Fitting an antibody Fv to a sigma factor 70 region 4 domain

A helical surface that mixes charged and greasy side chains asks a binder to cover the nonpolar patches without stranding the charges beside them. Such a site was presented by the RNA polymerase sigma factor 70 region 4 type 2 domain-containing protein of Micromonospora globispora. All structures here were computed, and each effect reflects a prediction of interface quality rather than a measurement.

Target sequence: MTYEEALDLLPVRYAQALHLRRLGCDEQAIAAELAVEPAAVGPMLQLAEAKLARLLAEPAEVAPSEGRGLQSPPEV

Starting Fv: VH: QVQLVQSGAEVKKPGASVKVSCKASGYSFTDDFLHWVRQAPGQGLEWMGETLAGGIHTTYNEKFKGKATMTRDTSTSTAYMELSSLRSEDTAVYYCTIEKDGPPPRFYWGQGTLVTVSS VL: DIVMTQTPLSLSVTPGQPASISCRSSQSLVYFGGKTYLEWYLQKPGQSPKLLIYKVSNRASGVPDRFSGSGSGTDFTLKISRVEAEDVGVYYCFQSDYLPLTFGQGTKLEIK

This is the structural model for those sequences.
């Protein structure tokens, strides 16, 4: 899947942190925007990157044709 | 299957405090955001705040600062919300919820905990 | 705070007919030129809310295709192409682009 598709699958605060970093915000600016302690931004970005990397490494799924999304959780 | 199971209903007097729990079963949620949402009787939904485990992130809706304290115990996969100085207008159902990353995104809500504050 | 305004607040629909619910935000929901985190929830009587639509237009797992979401900026719409009896409940829009996260007031859908 694309980077943008993977971002769409993240929890919002993780996606926002990664987006702000791509815009060039430093950790202090990210902390201010997300209302977190500056010391927490590094660990939070590390968790966000780990989730993103896992999503990007997964093969594209065959979309369900219709009905409920019967996709199983991806294998880890 | 992931489930969020909340503690049972509480009846409290004004001025007391209450601590609502929200336990995840079926997996560890240390890197997932957990939100608290309240719904007063016959009213809409109101976001109270969110947490990330390990104390990395806690953000409160300004309306609930000083009223609510949100914590987590990673060893038991349990989140807590404590409400202090209870008043009758704190009577509501309190929900916990998480968004788990995809594919596809999966959303889990607790069953809700009714807190009744009456004299 | 971003105010989310739903219209109508109450809707009575004959089964099989379409329904449409509008949600307007007090400011644009485009986070620093990025994504729009606008969701729709259904709360059936006596139940926890359940996610229908995430990120404006994506159906959550298990949601029938008669539900669709659309919109951008400040104006968003949930449509039900053919209302069924099981669709009864209160519909909420929800934004998570900006803190504090906020819900609309809710739209009660009833069967006529």

Numbering runs sequentially along each chain, and residues marked VH or VL belong to the binder. In the starting model, VH faced the target's L9, P11 and Y14 and its basic K51 and R54, while VL faced D8, V12, R13, Q16, H19 and E33. Each step was compared with the reference, the best design up to that point.

Given VH D31→G + VH G102→M, the model expected diminished binding. VH D31 had packed on the target's L47 and K51 and formed a salt bridge with K51; glycine kept only the backbone hydrogen bond to Y14. VH M102 lost the glycine's main-chain bond to target L9, and the pose shifted. Either loss could have been responsible.

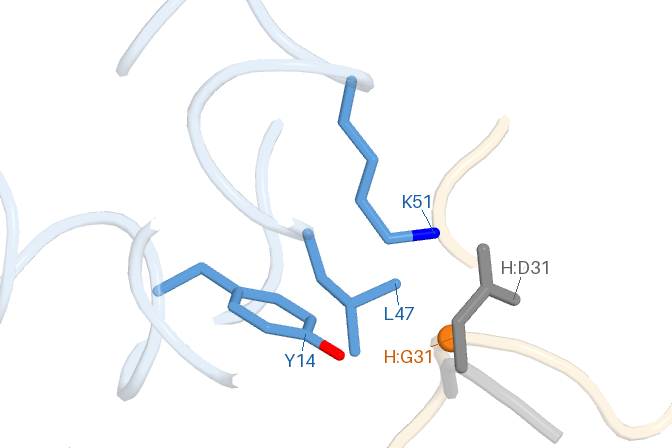
VH D31→G beside target Y14, L47 and K51, with the old side chain gray, the new one orange and target residues blue. Dashes in these pictures mark polar contacts in a single prediction; the discussion ignores those that don't recur across predictions.

The VH G102→P + VL D97→F variant was predicted to bind far worse. Proline, which has no amide hydrogen and a constrained backbone, lost the bond to target L9. VL F97 packed on target Q16 in place of a backbone hydrogen bond. In the shifted pose VH E50 paired with target R13, but VL S96 lost its bond to that arginine.

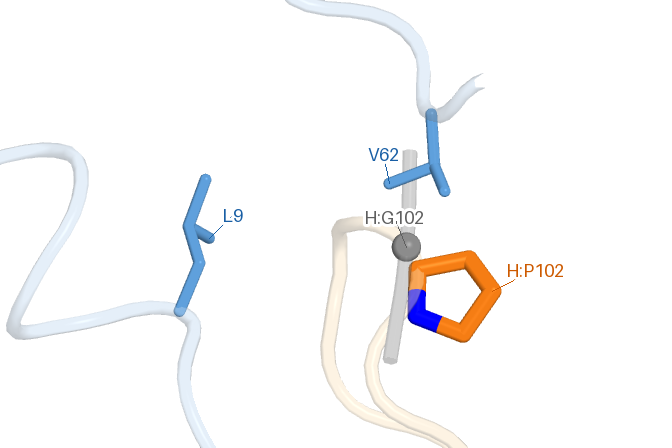
VH G102→P with target L9 and V62.

With VH D101→E included, predicted binding tracked the reference closely. The longer acid in CDR-H3 kept the salt bridges to target K51 and R54, while its packing moved from P11 to L10, K51 and L55. These flexible basic side chains apparently accommodated a carboxylate at either reach.

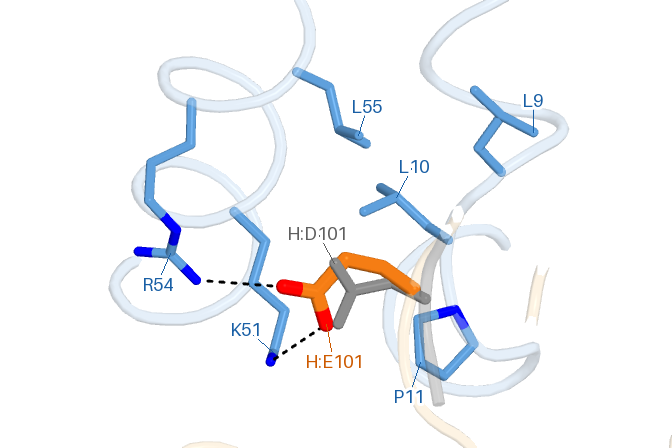
VH D101→E among target L9, L10, P11, K51, R54 and L55.

With VH G102→V, the design ranked far below the reference in predicted binding. This single replacement removed the main-chain bond to target L9, left no steady contact in its place and shifted the pose. Glycine can adopt backbone angles that other residues resist, and CDR-H3 probably needed that freedom, or the lack of bulk, to approach the target.

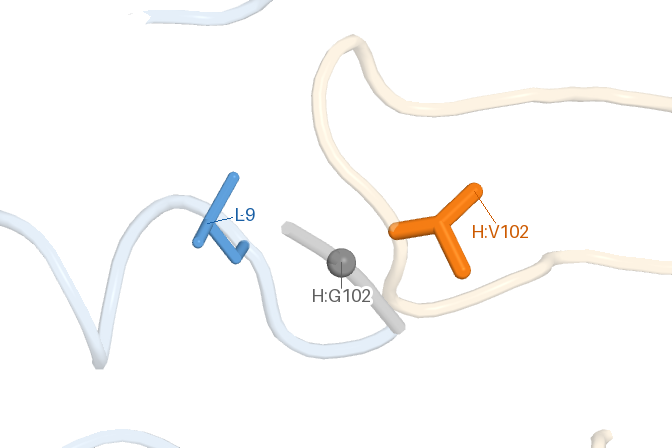
VH G102→V next to target L9.

Here VH D31→I lowered predicted binding. Isoleucine preserved both the backbone bond to target Y14 and the packing on L47 and K51, but could not form the salt bridge. Since the pose held, the result suggested that greasy contact alone was a poor substitute for a polar partner to the lysine.

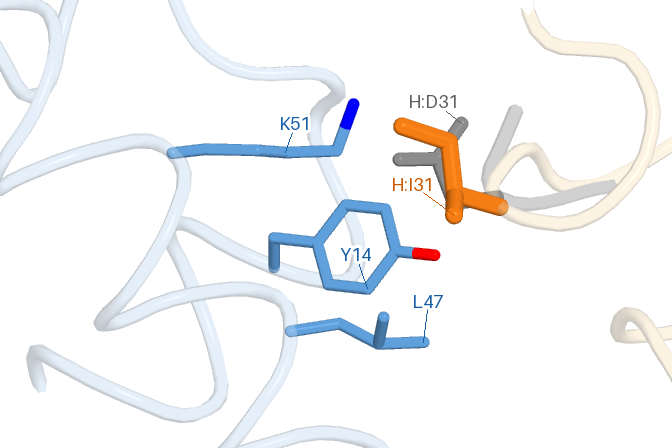
VH D31→I with target Y14, L47 and K51.

On the next prediction, VL F32→Y made binding little different. The CDR-L1 ring still packed on target L20 and E33, the backbone still bonded to H19, and the new hydroxyl reached E33. An exposed hydrogen bond often gains little, because both partners must give up water to form it.

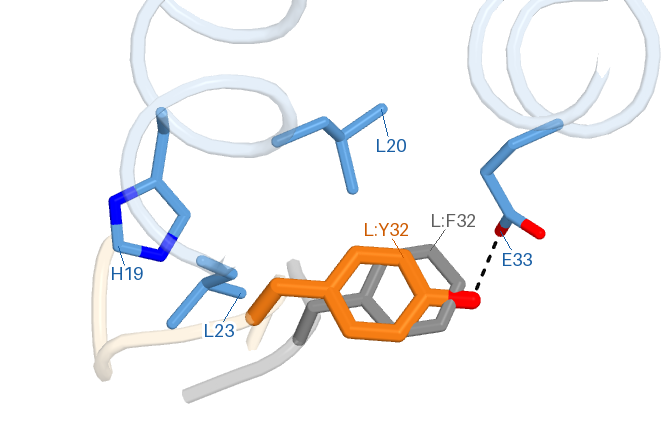
VL F32→Y with target H19, L20, L23 and E33.

Given VH G102→D + VL G33→L, the model expected greatly diminished binding. It could not place the Fv with confidence, so no new contacts could be read. VH G102 had bonded to target L9, whereas VL G33 had only grazed H19. The earlier valine result made VH 102 a suspect, without clearing the leucine.

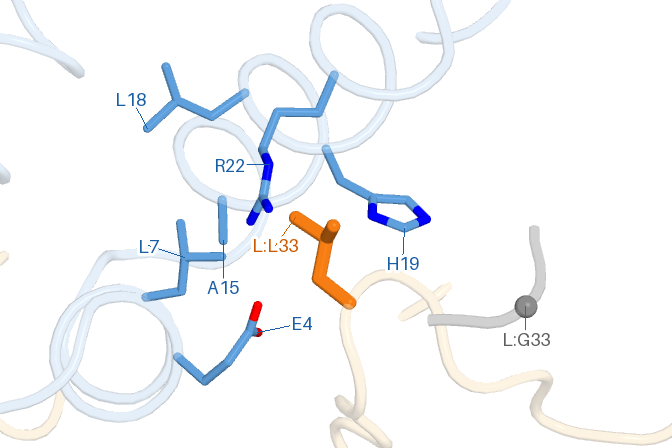
VL G33→L, with the variant laid onto the earlier design's pose, near target E4, L7, A15, L18, H19 and R22.

The VH D31→H + VH T59→Y variant was predicted to bind about as well as the reference. Histidine kept the backbone bond to target Y14 and the packing on L47, but lost K51. VH Y59 packed on target A35, which threonine had scarcely reached, and VL Y31 gained a backbone bond to H19. These gains may have offset the missing salt bridge, or histidine may simply have suited the position better than isoleucine.

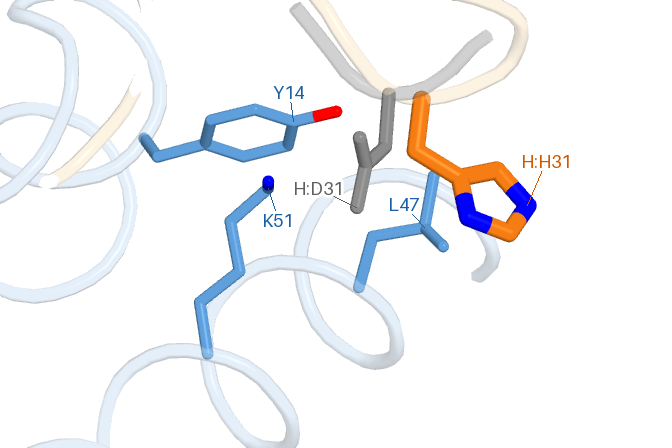
VH D31→H with target Y14, L47 and K51.

As long as VL S96→H was the only replacement, predicted binding stayed close to the reference. Serine had packed on target V12 and made a backbone bond to R13; histidine merely brushed V12. The pose shifted, and VH E50 and VL L99 engaged R13 while packing on target Y14, L20 and K51 thinned. Gains and losses seemed to cancel.

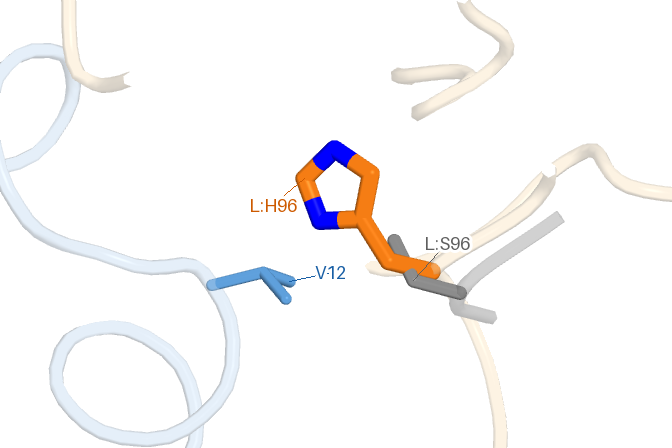
VL S96→H near target V12, with the old binder laid onto the new pose.

With VL K35→Y, the design ranked alongside the reference in predicted binding. Lysine's salt bridge to target D8 gave way to a hydrogen bond with E4 and packing on H19. A neutral residue could therefore serve at this acidic patch, apparently by finding other partners.

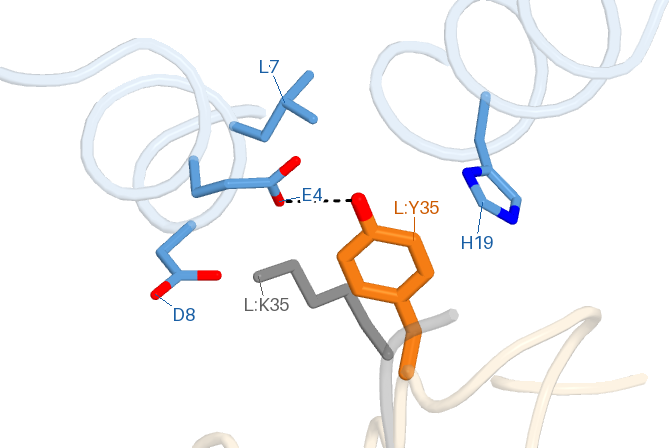
VL K35→Y with target E4, L7, D8 and H19.

Here VL G33→H kept predicted binding steady. Histidine touched target E4 and H19 only lightly, adding little to glycine's marginal contact. As the pose moved, target R13 exchanged its bond to VL S96 for contacts with VH E50 and VL L99. This glycine, unlike VH G102, had tolerated a side chain.

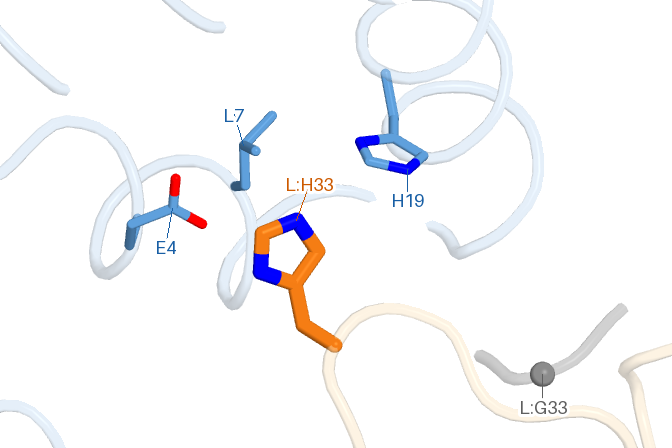
VL G33→H near target E4, L7 and H19, with the old binder laid onto the new pose.

On this prediction, VH G102→V + VL D97→G made binding weaker. Valine again lost target L9, while VL G97 kept the bond to Q16, which needed only a backbone. VH E50 paired with target R13, and VL G33 bonded to H19. The drop was smaller than with valine alone, so the new glycine may have let the Fv settle more comfortably.

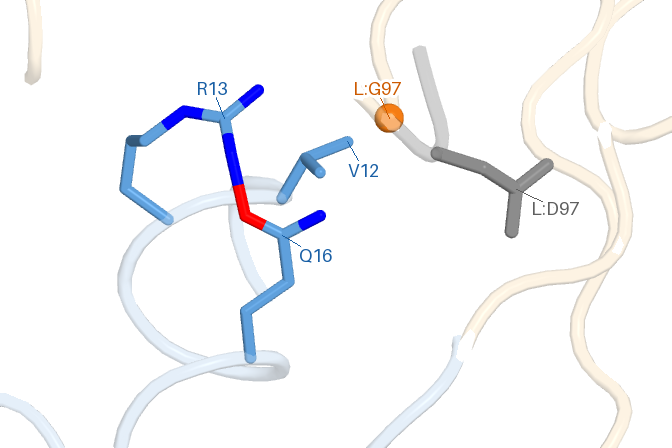
VL D97→G with target V12, R13 and Q16.

Given VH E99→W, the model expected diminished binding. Tryptophan extended the packing from target P11 to L10 as well, and VH E50 again paired with R13 in a shifted pose. These added contacts did not explain the decline; the ring may have been too bulky for the base of CDR-H3.

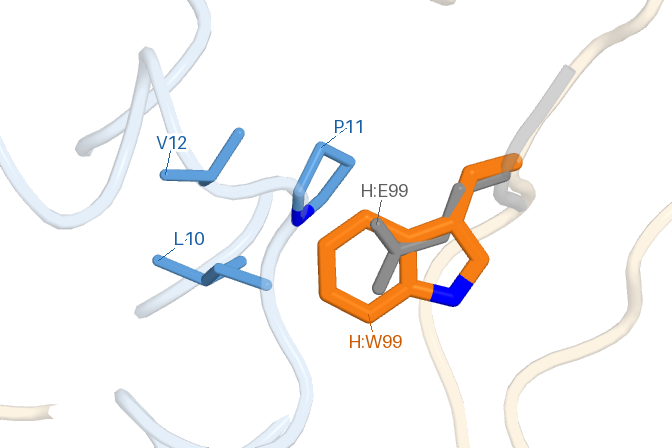
VH E99→W with target L10, P11 and V12.

The VL K35→R + VL S96→T variant was predicted to bind better, and it became the reference. Where lysine had paired only with target D8, arginine bridged E4 and D8, bonded to the E4 backbone and packed on L7. Threonine kept the backbone bond to R13 but no longer packed on V12. In the adjusted pose, VH H57 gained packing on target M44 and VL G33 bonded to H19. A broad guanidinium group suits neighboring acids on a helix, although neither replacement was tested alone.

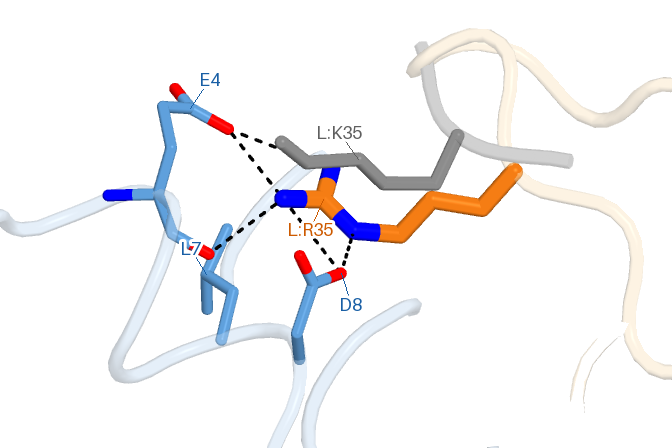
VL K35→R with target E4, L7 and D8.

With VH L52→Q + VL Y37→F included, the binder was expected to fall far short of this new reference. Leucine had packed on target Y14, whereas glutamine only skimmed Y14, M44 and L47, and VH F33 lost its packing on M44. VL F37 still packed on target V12. A polar amide facing a greasy patch was a plausible cause, but the missing tyrosine hydroxyl could also have mattered.

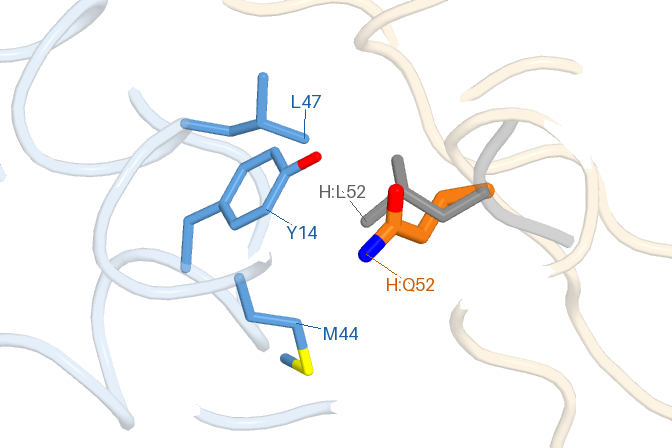
VH L52→Q with target Y14, M44 and L47.

With VH L52→V + VL L99→V, the design ranked alongside the reference in predicted binding. VH V52 also hardly reached target Y14, and VH F33 again lost M44. VL V99 packed on target A35 instead of R13, while VL Y31 gained packing on L20. Looser contact with Y14 was thus tolerable in this setting, hinting that nonpolar character mattered more than size at VH 52.

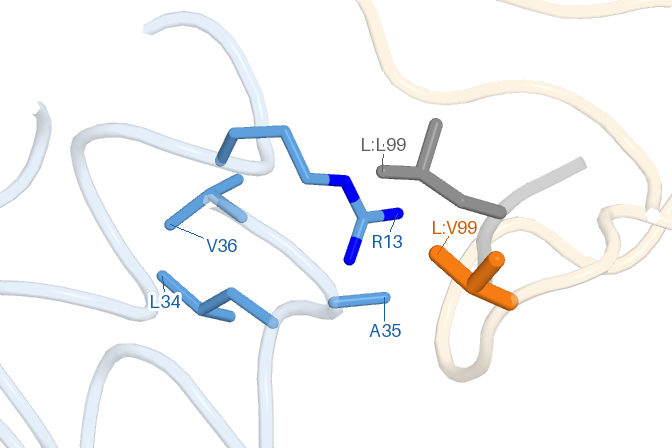
VL L99→V with target R13, L34, A35 and V36.

Here VH P103→R raised predicted binding, and the variant became the reference. Arginine packed on target L9, as proline had, and formed no salt bridge. Nearby VH P105 gained packing on target D8 and L10, while VH D31 lost L47. Removing the proline ring may have let CDR-H3 lie closer to the target, so the benefit need not have come from charge.

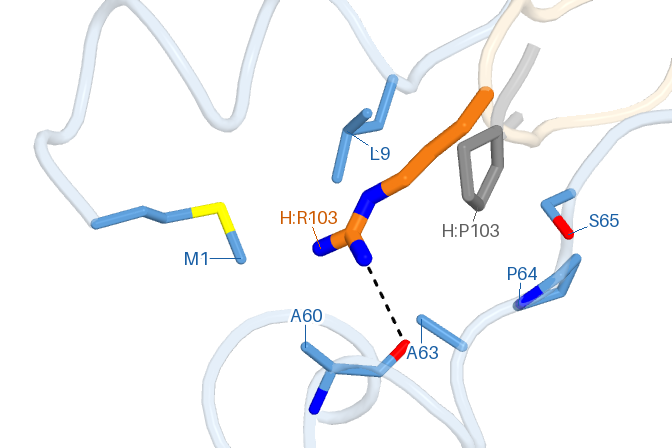
VH P103→R with target M1, L9, A60, A63, P64 and S65, with the old binder laid onto the new pose.

The best design overall carried VH P103→R + VL K35→R + VL S96→T. It was predicted to bind better than the starting Fv, with a confidently modelled interface.

Final Fv: VH: QVQLVQSGAEVKKPGASVKVSCKASGYSFTDDFLHWVRQAPGQGLEWMGETLAGGIHTTYNEKFKGKATMTRDTSTSTAYMELSSLRSEDTAVYYCTIEKDGRPPRFYWGQGTLVTVSS VL: DIVMTQTPLSLSVTPGQPASISCRSSQSLVYFGGRTYLEWYLQKPGQSPKLLIYKVSNRASGVPDRFSGSGSGTDFTLKISRVEAEDVGVYYCFQTDYLPLTFGQGTKLEIK

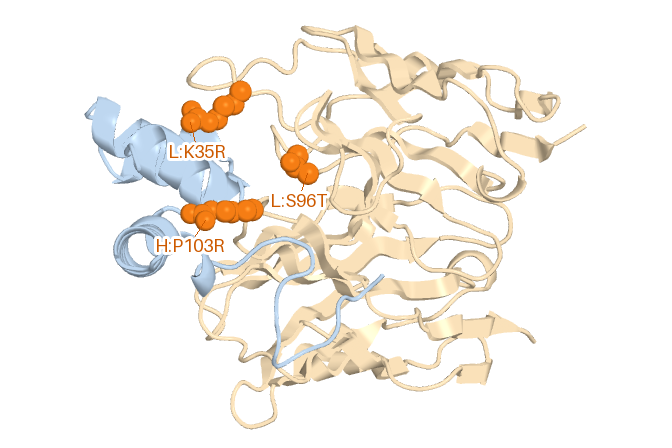
The final complex, with the target pale blue, the binder pale orange and side chains differing from the start as orange spheres.

Above all, the predictions favored glycine at VH 102, bonded through its main chain to target L9, with arginine beside it at VH 103. They favored acids at VH 31 and VH 101 facing the target's K51 and R54, with either length serving at VH 101. Arginine at VL 35, tested together with threonine at VL 96, suited target E4 and D8. The target's Y14, M44 and L47 were covered by nonpolar VH F33 and VH L52, while R13 and Q16 were held by backbone bonds from VL 96 and VL 97. The predictions disfavored every side chain tried at VH 102, isoleucine at VH 31, tryptophan at VH 99, and the combination of glutamine at VH 52 with phenylalanine at VL 37. Extra contacts alone, whether a hydroxyl reaching target E33 or a large ring against L10, brought no predicted gain.